# Nanobody mutations at the interface with a glyoxalase family protein

The target is a glyoxalase family protein from Actinomycetes.

Target sequence: MSQTFTPYIMFPGNADEVFHYYQAIFGGELQIGHYSDVDTSKFPFDPPAEAVSHAELDGGLIHLAGGDGIAGPGRTLPPLDSDVYSFLIGLDSVPEAEALIAKLTGTGATVSMPFALAPWGDHYGQVTDRFGVMWAIVVPGTR

Starting nanobody, numbered sequentially along the chain: QVQLQESGGGLVQAGGSLRLSCAASGNIYSGNFMGWYRQAPGKEREFVAAIFQFTVLWYADSVKGRFTISRDNAKNTVYLQMNSLKPEDTAVYYCASSLLEYWGQGTQVTVSS

Here is the predicted structure of the unmutated complex.
């Protein structure tokens, strides 16, 4: 087994919508399953049939996995948005980065930091997508 | 596909402890549910404990406070620490993964009075 790292998100009920959106934005192959496809008769809980049991998007600009969170005893699902963590995408060229940012802003993202040449020599910017997830976009300088 | 290999069963006196292990091979994301079930002679297989979505722990009422489930992602292994064992805990213990699609062969736990 080779070492891997993949963010795994427990969505607040909208994983199906978010993963299909990310496939449209970032490309890649989406594998997605729902609890309607799972024999849950022996589960200690009764998950909603339409909820995402597991999803994985890979082969495009991002590798992301997750599913819809299940509220356990005494637990509610947290919102997807975060002031704490975000994701960083490195791209090879400024035109590619500008195109990605335009796709995001054209589909409801808010510019959190305008994409521009930074003092350290990279082009850098931040956008928050329509689901509240922040994406930092970087094009490394030629150092 | 996913393969599950169980270990740690055996004979123990009432009040004793055992730790079961289940090593999984294959796609780790298909194991977003990993758990333990048990089947006593003449009874249906029943839920014991599970880790759902890597962090959400569920326990059967009969084992709460005595059993602890845990996971070592580096070894792709799930554990069941069983303390304060009772004769009623005697059963074949099965590891399951991938939302119960895959099961191990079972390991016998026998608790003598």
């Amino acid at each position: 087994m080779s070492q891997t790292f993949t963010p795994y998100i427990m969505f607040p009920g909208n994983a199906d919508e978010v993963f299909h959106y990310y496939q449209a934005i970032f490309g890649g192959e989406l594998q997605i399953g729902h609890y309607s496809d799972v024999d849950t008769s022996k589960f200690p809980f009764d998950p909603p049939a339409e909820a995402v049991s597991h999803a994985e998007l890979d082969g495009g600009l991002i590798h992301l996995a997750g599913g819809d969170g299940i509220a356990g005893p005494g637990r509610t699902l947290p919102p997807l948005d975060s002031d704490v963590y975000s994701f960083l995408i490195g791209l090879d060229s400024v035109p590619e980065a500008e195109a990605l940012i335009a796709k995001l802003t054209g589909t409801g993202a808010t510019v959190s930091m305008p994409f521009a040449l930074a003092p350290w020599g990279d082009h850098y910017g931040q956008v928050t997508d329509r689901f509240g997830v922040m994406w930092a976009i970087v094009v490394p300088g030629t150092r | 596909q996913v393969q599950l290999q169980e270990s740690g069963g055996g004979l123990v006196q009432a009040g004793g402890s055992l730790r079961l292990s289940c090593a999984a091979s294959g796609n780790i994301y298909s194991g977003n549910f990993m758990g333990w079930y048990r089947q006593a002679p003449g009874k249906e297989r029943e839920f014991v404990a599970a880790i759902f979505q890597f962090t959400v722990l569920w326990y059967a009422d009969s084992v709460k406070g005595r059993f602890t489930i845990s996971r070592d992602n580096a070894k792709n292994t799930v554990y069941l620490q069983m303390n304060s064992l009772k004769p009623e805990d005697t059963a074949v213990y099965y590891c399951a993964s991938s939302l119960l699609e895959y099961w191990g062969q079972g390991t016998q736990v026998t608790v003598s009075s």

All structures here are predicted, and the effect of each mutation is inferred from those predictions rather than measured.

## The CDR3 and CDR1 contacts

The first design carries L99M in CDR3, where Leu99 packs against the target's Tyr35, Val38 and Phe43. It is predicted to roughly match the starting nanobody, which remains the working design. Met99 meets the same residues, so one flexible nonpolar side chain appears to stand in for another.

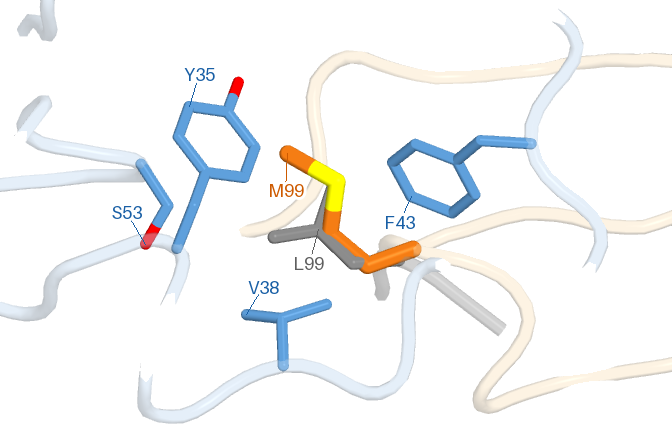
L99M, with the old side chain in gray, the new one in orange, and target residues Tyr35, Val38, Phe43 and Ser53 in blue. In every panel, a dashed line is a polar contact in that particular model; a bond that most other predictions lack is treated as absent in the text.

The next design pairs L99I, at that same site, with Y29V in CDR1, where Tyr29 rests on the target's Tyr8 and His54. Swapped into the working design, the pair impairs predicted binding and is dropped. The complex cannot be modelled with confidence. Loss of the aromatic ring or the added β-branching could be responsible, but the effects are not separable.

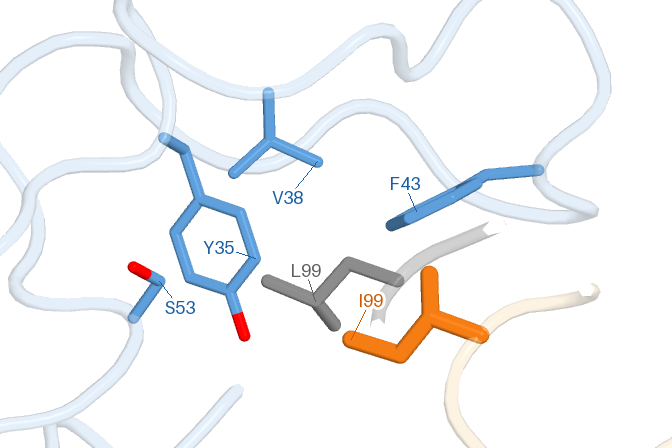
L99I beside target residues Tyr35, Val38, Phe43 and Ser53.

Y29R alone replaces the ring on the target's Tyr8 and His54 with a long, positively charged side chain. It leaves the modelled hold on the target about as it was, and is not retained. Arg29 packs against and hydrogen-bonds to target His54 and forms a salt bridge with target Glu56, polar interactions that plausibly offset the lost aromatic packing.

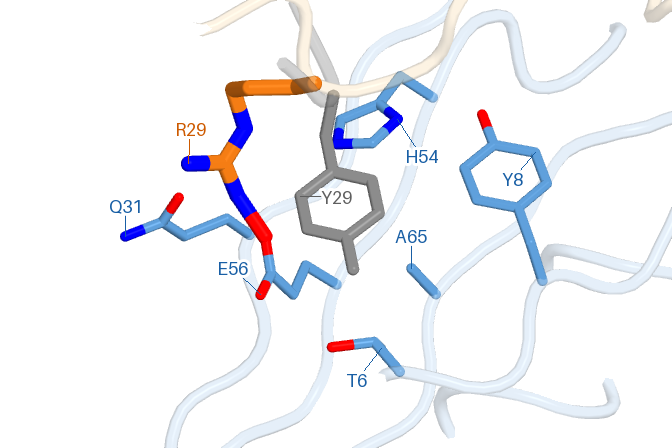
Y29R among target residues including Tyr8, His54 and Glu56.

## CDR2 and the surrounding loops

N27S in CDR1 and F54H in CDR2 alter two residues that have no consistent contact with the target. What they do together is reduce predicted binding, so both are discarded. No reliable pose emerges, and the earlier contacts do not explain the loss.

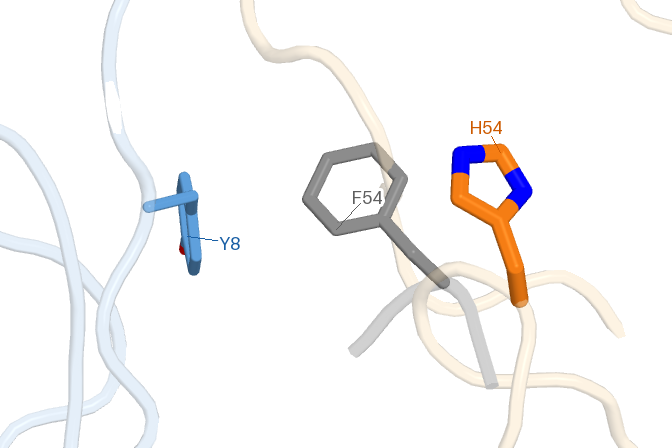
F54H near the target's Tyr8.

F54Y adds a hydroxyl to the same unengaged Phe54 of the binder. The computed change in binding is essentially none, and phenylalanine stays. Tyr54 does settle against the target's Tyr8, which shows that an added contact need not improve a design.

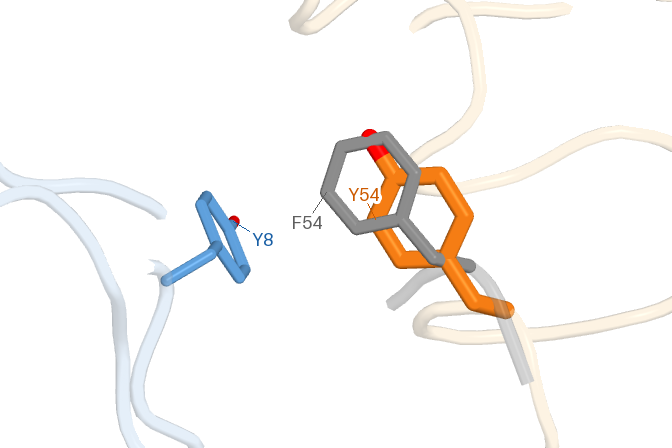
F54Y with the target's Tyr8.

F52V and W58F shrink two CDR2 aromatics: Phe52 lies against the target's Phe45 and Ile70, and Trp58 against its Pro44, Phe45, Gly72 and Pro73. This variant is predicted to outperform the working design and takes its place. Val52 keeps target Phe45, while Phe58 covers target Pro44, Phe45 and Ile70, and the binder's Gln53 also reaches that isoleucine. The smaller side chains may let CDR2 seat more closely on these loops, although neither mutation can be credited alone.

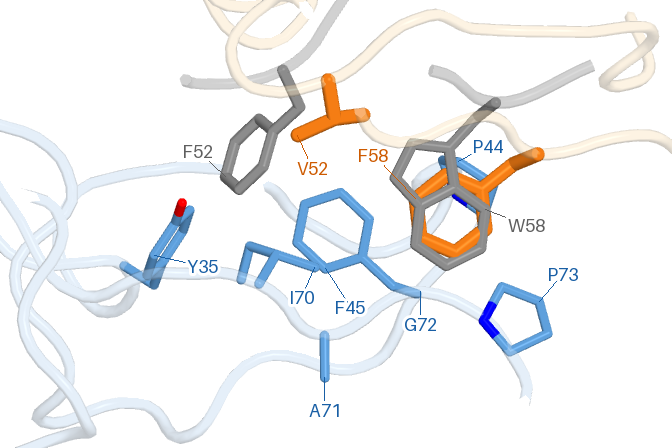
W58F and F52V with target residues including Pro44, Phe45, Ile70 and Pro73.

Y29S and L99R change the binder tyrosine that touches the target's Tyr8 and His54 and the leucine that touches its Tyr35, Val38 and Phe43. Introduced into the working design, they severely impair predicted binding and are rejected. The binder's placement becomes uncertain. Serine may be too short to do what tyrosine or arginine does at position 29, and a charge at 99 may suit that largely nonpolar patch poorly.

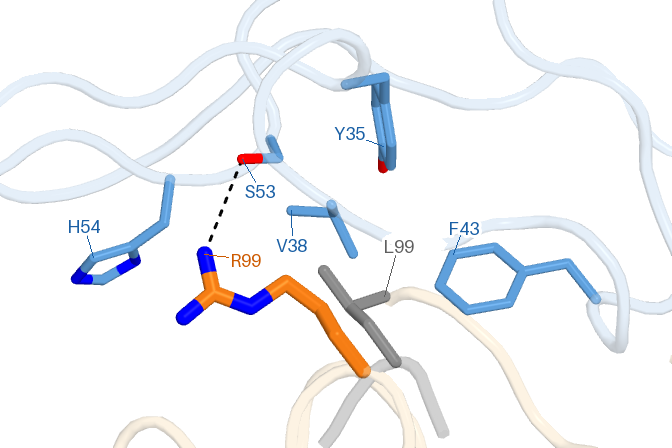
L99R with target residues Tyr35, Val38, Phe43, Ser53 and His54.

In CDR2, L57V alters a leucine that only grazes target Pro73, and F58V removes the ring lying on target Pro44, Phe45 and Ile70. They leave the predicted hold looser, and neither is kept. Val57 has no regular partner, and Val58 retains only target Pro44. The likeliest explanation is that valine cannot span the hydrophobic surface the ring covered, though L57V may contribute.

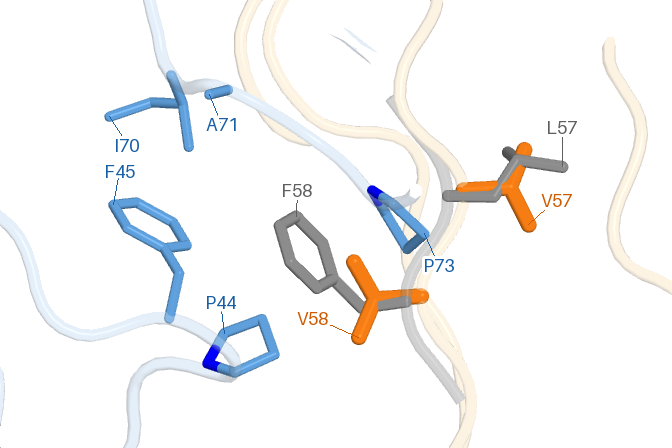
F58V and L57V near target residues including Pro44, Phe45, Ile70 and Pro73.

A50D puts a carboxylate in place of a CDR2 methyl group that lightly brushes the target's Pro44. Its effect is to reduce predicted binding sharply, so Ala50 remains. There is no dependable pose, but the earlier geometry suggests that aspartate would bring bulk and a poorly solvated charge next to target Pro44 and Phe45.

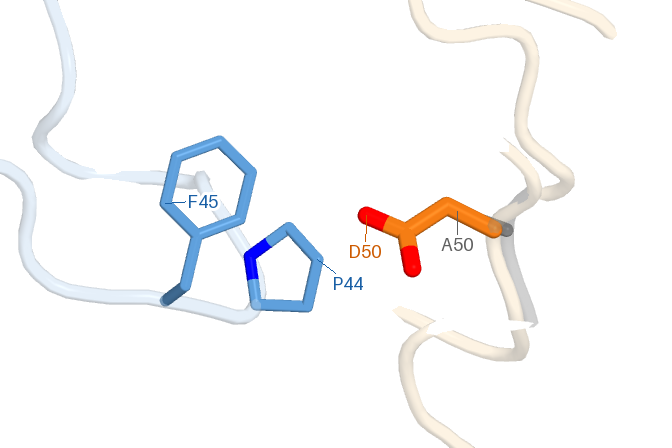
A50D laid onto the earlier design's pose, with target Pro44 and Phe45.

Q53N shortens the binder's Gln53, which packs against target Met10, Gly69 and Ile70 and hydrogen-bonds to the target backbone at Asp68 and Ile70. With it comes V56L, at a valine that skims target Ile70, Ala71 and Gly72. The computed change in binding is a large decrease, and the pair is set aside. New contacts cannot be assigned reliably. Asparagine may fall short of the backbone that glutamine reaches, but the leucine's role is unresolved.

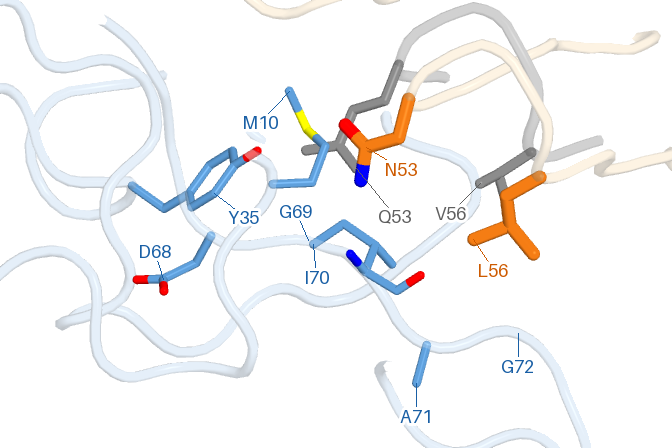
Q53N and V56L with target residues including Met10, Asp68, Gly69 and Ile70.

L57I exchanges the binder leucine at the edge of target Pro73 for its isomer. It is predicted to perform about as well as the working design, which is unchanged. Ile57 makes no persistent contact, consistent with a peripheral position.

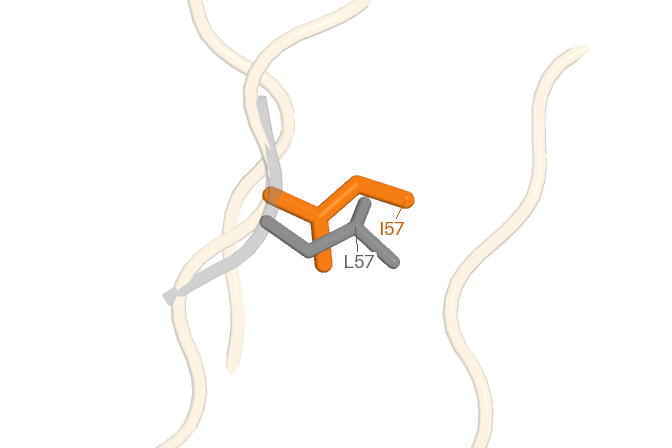
L57I, with no target residue close enough to be drawn.

V56Y places a large aromatic where the binder's Val56 makes only glancing contact with target Ile70, Ala71 and Gly72. Swapped into the working design, it boosts predicted binding and is carried forward. Tyr56 packs against target Met10, Gly69, Ile70 and Arg75, probably covering surface that valine cannot reach. Elsewhere in the binder, Asn32 gains a hydrogen bond to the backbone of target Ser53, Phe33 meets target Phe43, and Phe54 meets target Tyr8, while Gln53 gives up target Gly69 and Ile70.

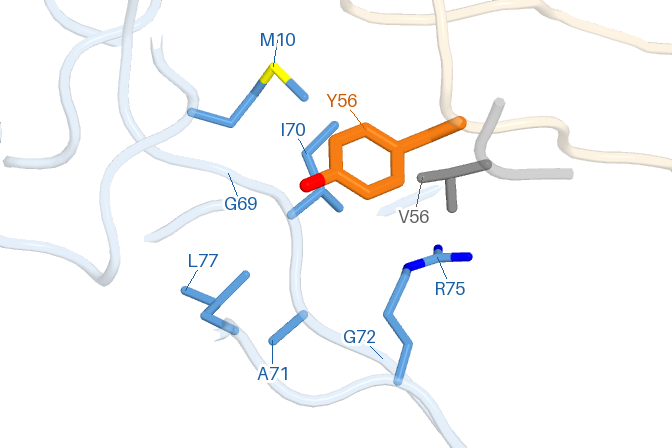
V56Y among target residues including Met10, Gly69, Ile70 and Arg75.

## The Lys42–Phe43 edge of the target and the wider binding face

L100I changes the CDR3 leucine that sits against the target's Lys42 and Phe43. It leaves the modelled hold far looser and is not adopted. No trustworthy pose results. Because the two side chains share size and hydrophobicity, shape is the probable cause: branching next to the backbone may spoil the packing or the loop's conformation.

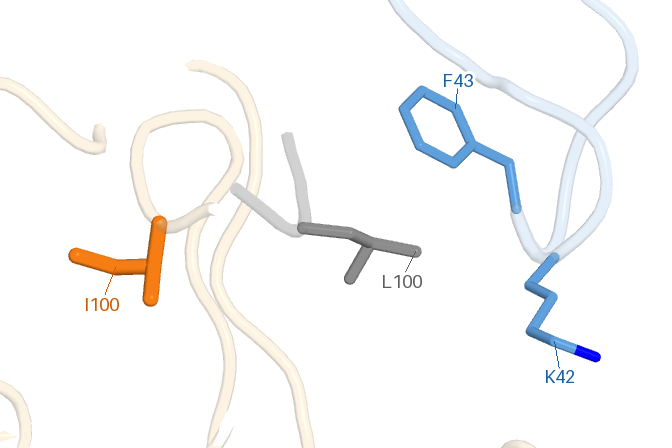
L100I laid onto the earlier design's pose, with target Lys42 and Phe43.

N32Y and L99N are made together. The binder's Asn32 hydrogen-bonds to target Tyr8 and the backbone of target Ser53, while Leu99 now contacts target Val38 and Phe43. What the pair does is boost predicted binding, and both join the working design. Tyr32 packs against and hydrogen-bonds to target His54, which the binder's Tyr29 releases. Asn99 keeps the leucine's partners and adds a hydrogen bond to target Ser53. Either mutation, or both, may help by combining packing with polar contact along this strand.

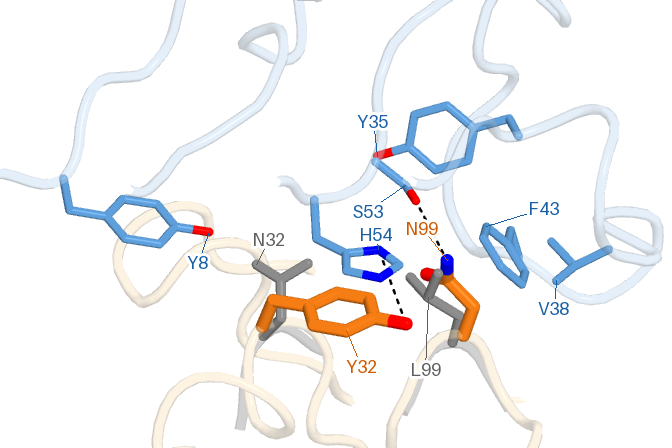
L99N and N32Y with target residues including Val38, Phe43, Ser53 and His54.

V52I enlarges the binder valine now touching target Phe45 and Ile70. It is combined with Y56E, which replaces the tyrosine that lies on target Met10, Gly69, Ile70 and Arg75 and hydrogen-bonds to the Ile70 backbone. The expected change in binding is a large decrease, and the working design stands. Ile52 adds target Pro44, but the binder's Glu56 scarcely reaches target Ile70 and forms no salt bridge with target Arg75. The binder's Tyr29 also leaves target Tyr8. Losing the ring at 56 probably outweighs the new packing, including that gained by the binder's Tyr37 and Gln53, although V52I is not tested alone.

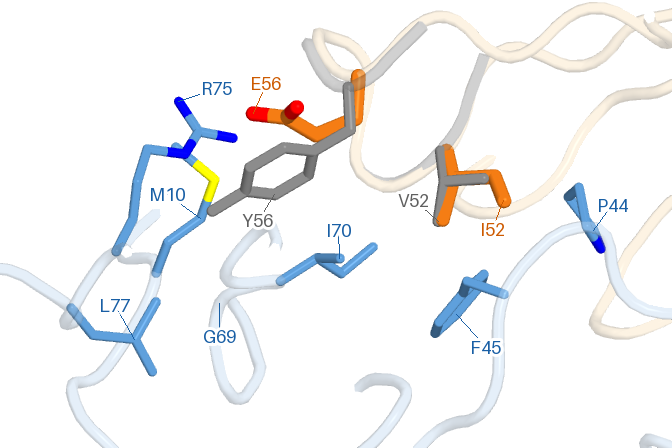
Y56E and V52I with target residues including Met10, Phe45, Ile70 and Arg75.

G31L adds a side chain at a CDR1 glycine that has no stable target contact. The variant is predicted to outperform the working design and replaces it. Leu31 has no stable contact either, so it may act indirectly by reshaping the loop. The binder's Asn27 gains a hydrogen bond to target Glu56, Tyr32 gains packing on target Tyr35, and Gln53 bonds to the backbone of target Ser53. In exchange, Tyr32 loses its hydrogen bond to target His54, Gln53 leaves target Met10, and Tyr56 leaves target Arg75.

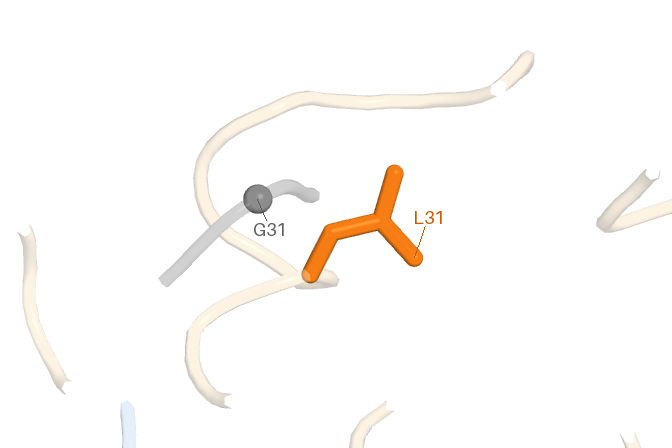
G31L, with no target residue near enough to be drawn.

T55G and L100A trim the binder's Thr55, which rests on target Met10, and Leu100, which rests on target Lys42 and Phe43. Placed in the working design, they greatly impair predicted binding and are discarded. The pose is again uncertain. Both remove packing surface, and the earlier sensitivity of position 100 makes L100A a plausible contributor without excluding T55G.

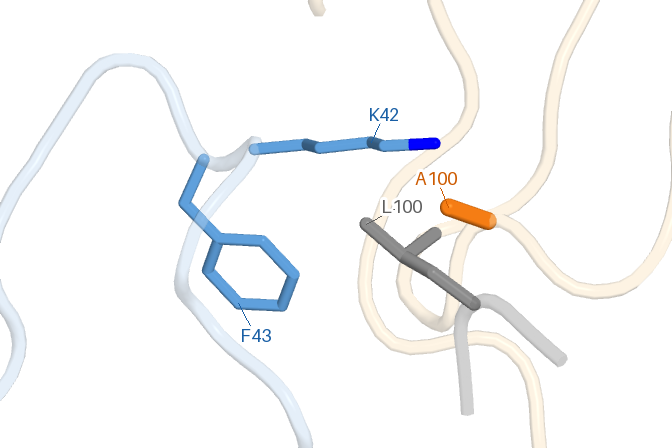
L100A beside the target's Lys42 and Phe43.

## The interface as a whole

The best design carries G31L, N32Y, F52V, V56Y, W58F and L99N. It is predicted to bind far better than the starting nanobody, and its interface is modelled with confidence.

Final sequence: QVQLQESGGGLVQAGGSLRLSCAASGNIYSLYFMGWYRQAPGKEREFVAAIVQFTYLFYADSVKGRFTISRDNAKNTVYLQMNSLKPEDTAVYYCASSNLEYWGQGTQVTVSS

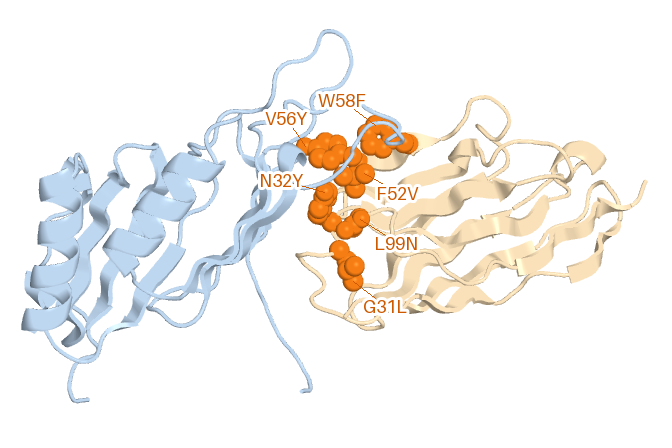
The final complex, with the target in pale blue, the binder in pale orange, and side chains that differ from the start as orange spheres.

The predictions favor a well-fitted hydrophobic cover for the target's Lys42–Phe45 loop and Ile70. The binder supplies it through Phe33, Phe47, Val52, Phe58 and Leu100, while its Tyr37 hydrogen-bonds to the backbone of target Lys42. They also favor tyrosine at binder position 56, lying over target Met10, Gly69 and Ile70, alongside Thr55 and a glutamine at 53 long enough to reach the target backbone.

On the target's strands, the favored side chains combine packing with hydrogen bonding. The binder's Tyr29 and Phe54 meet target Tyr8, Tyr32 meets target His54, and Asn27 bonds to target Glu56. Arginine is tolerated at binder position 29 in the starting design. Leucine at 31 helps without steady contact, and asparagine at 99 is supported only in combination with Tyr32.

The predictions argue most directly against aspartate at binder position 50 and isoleucine at 100. With less certainty, because the mutations come in pairs, they also discourage small side chains at 29, 55, 58 and 100, a shorter amide at 53, glutamate at 56, arginine or isoleucine at 99, and serine at 27 together with histidine at 54.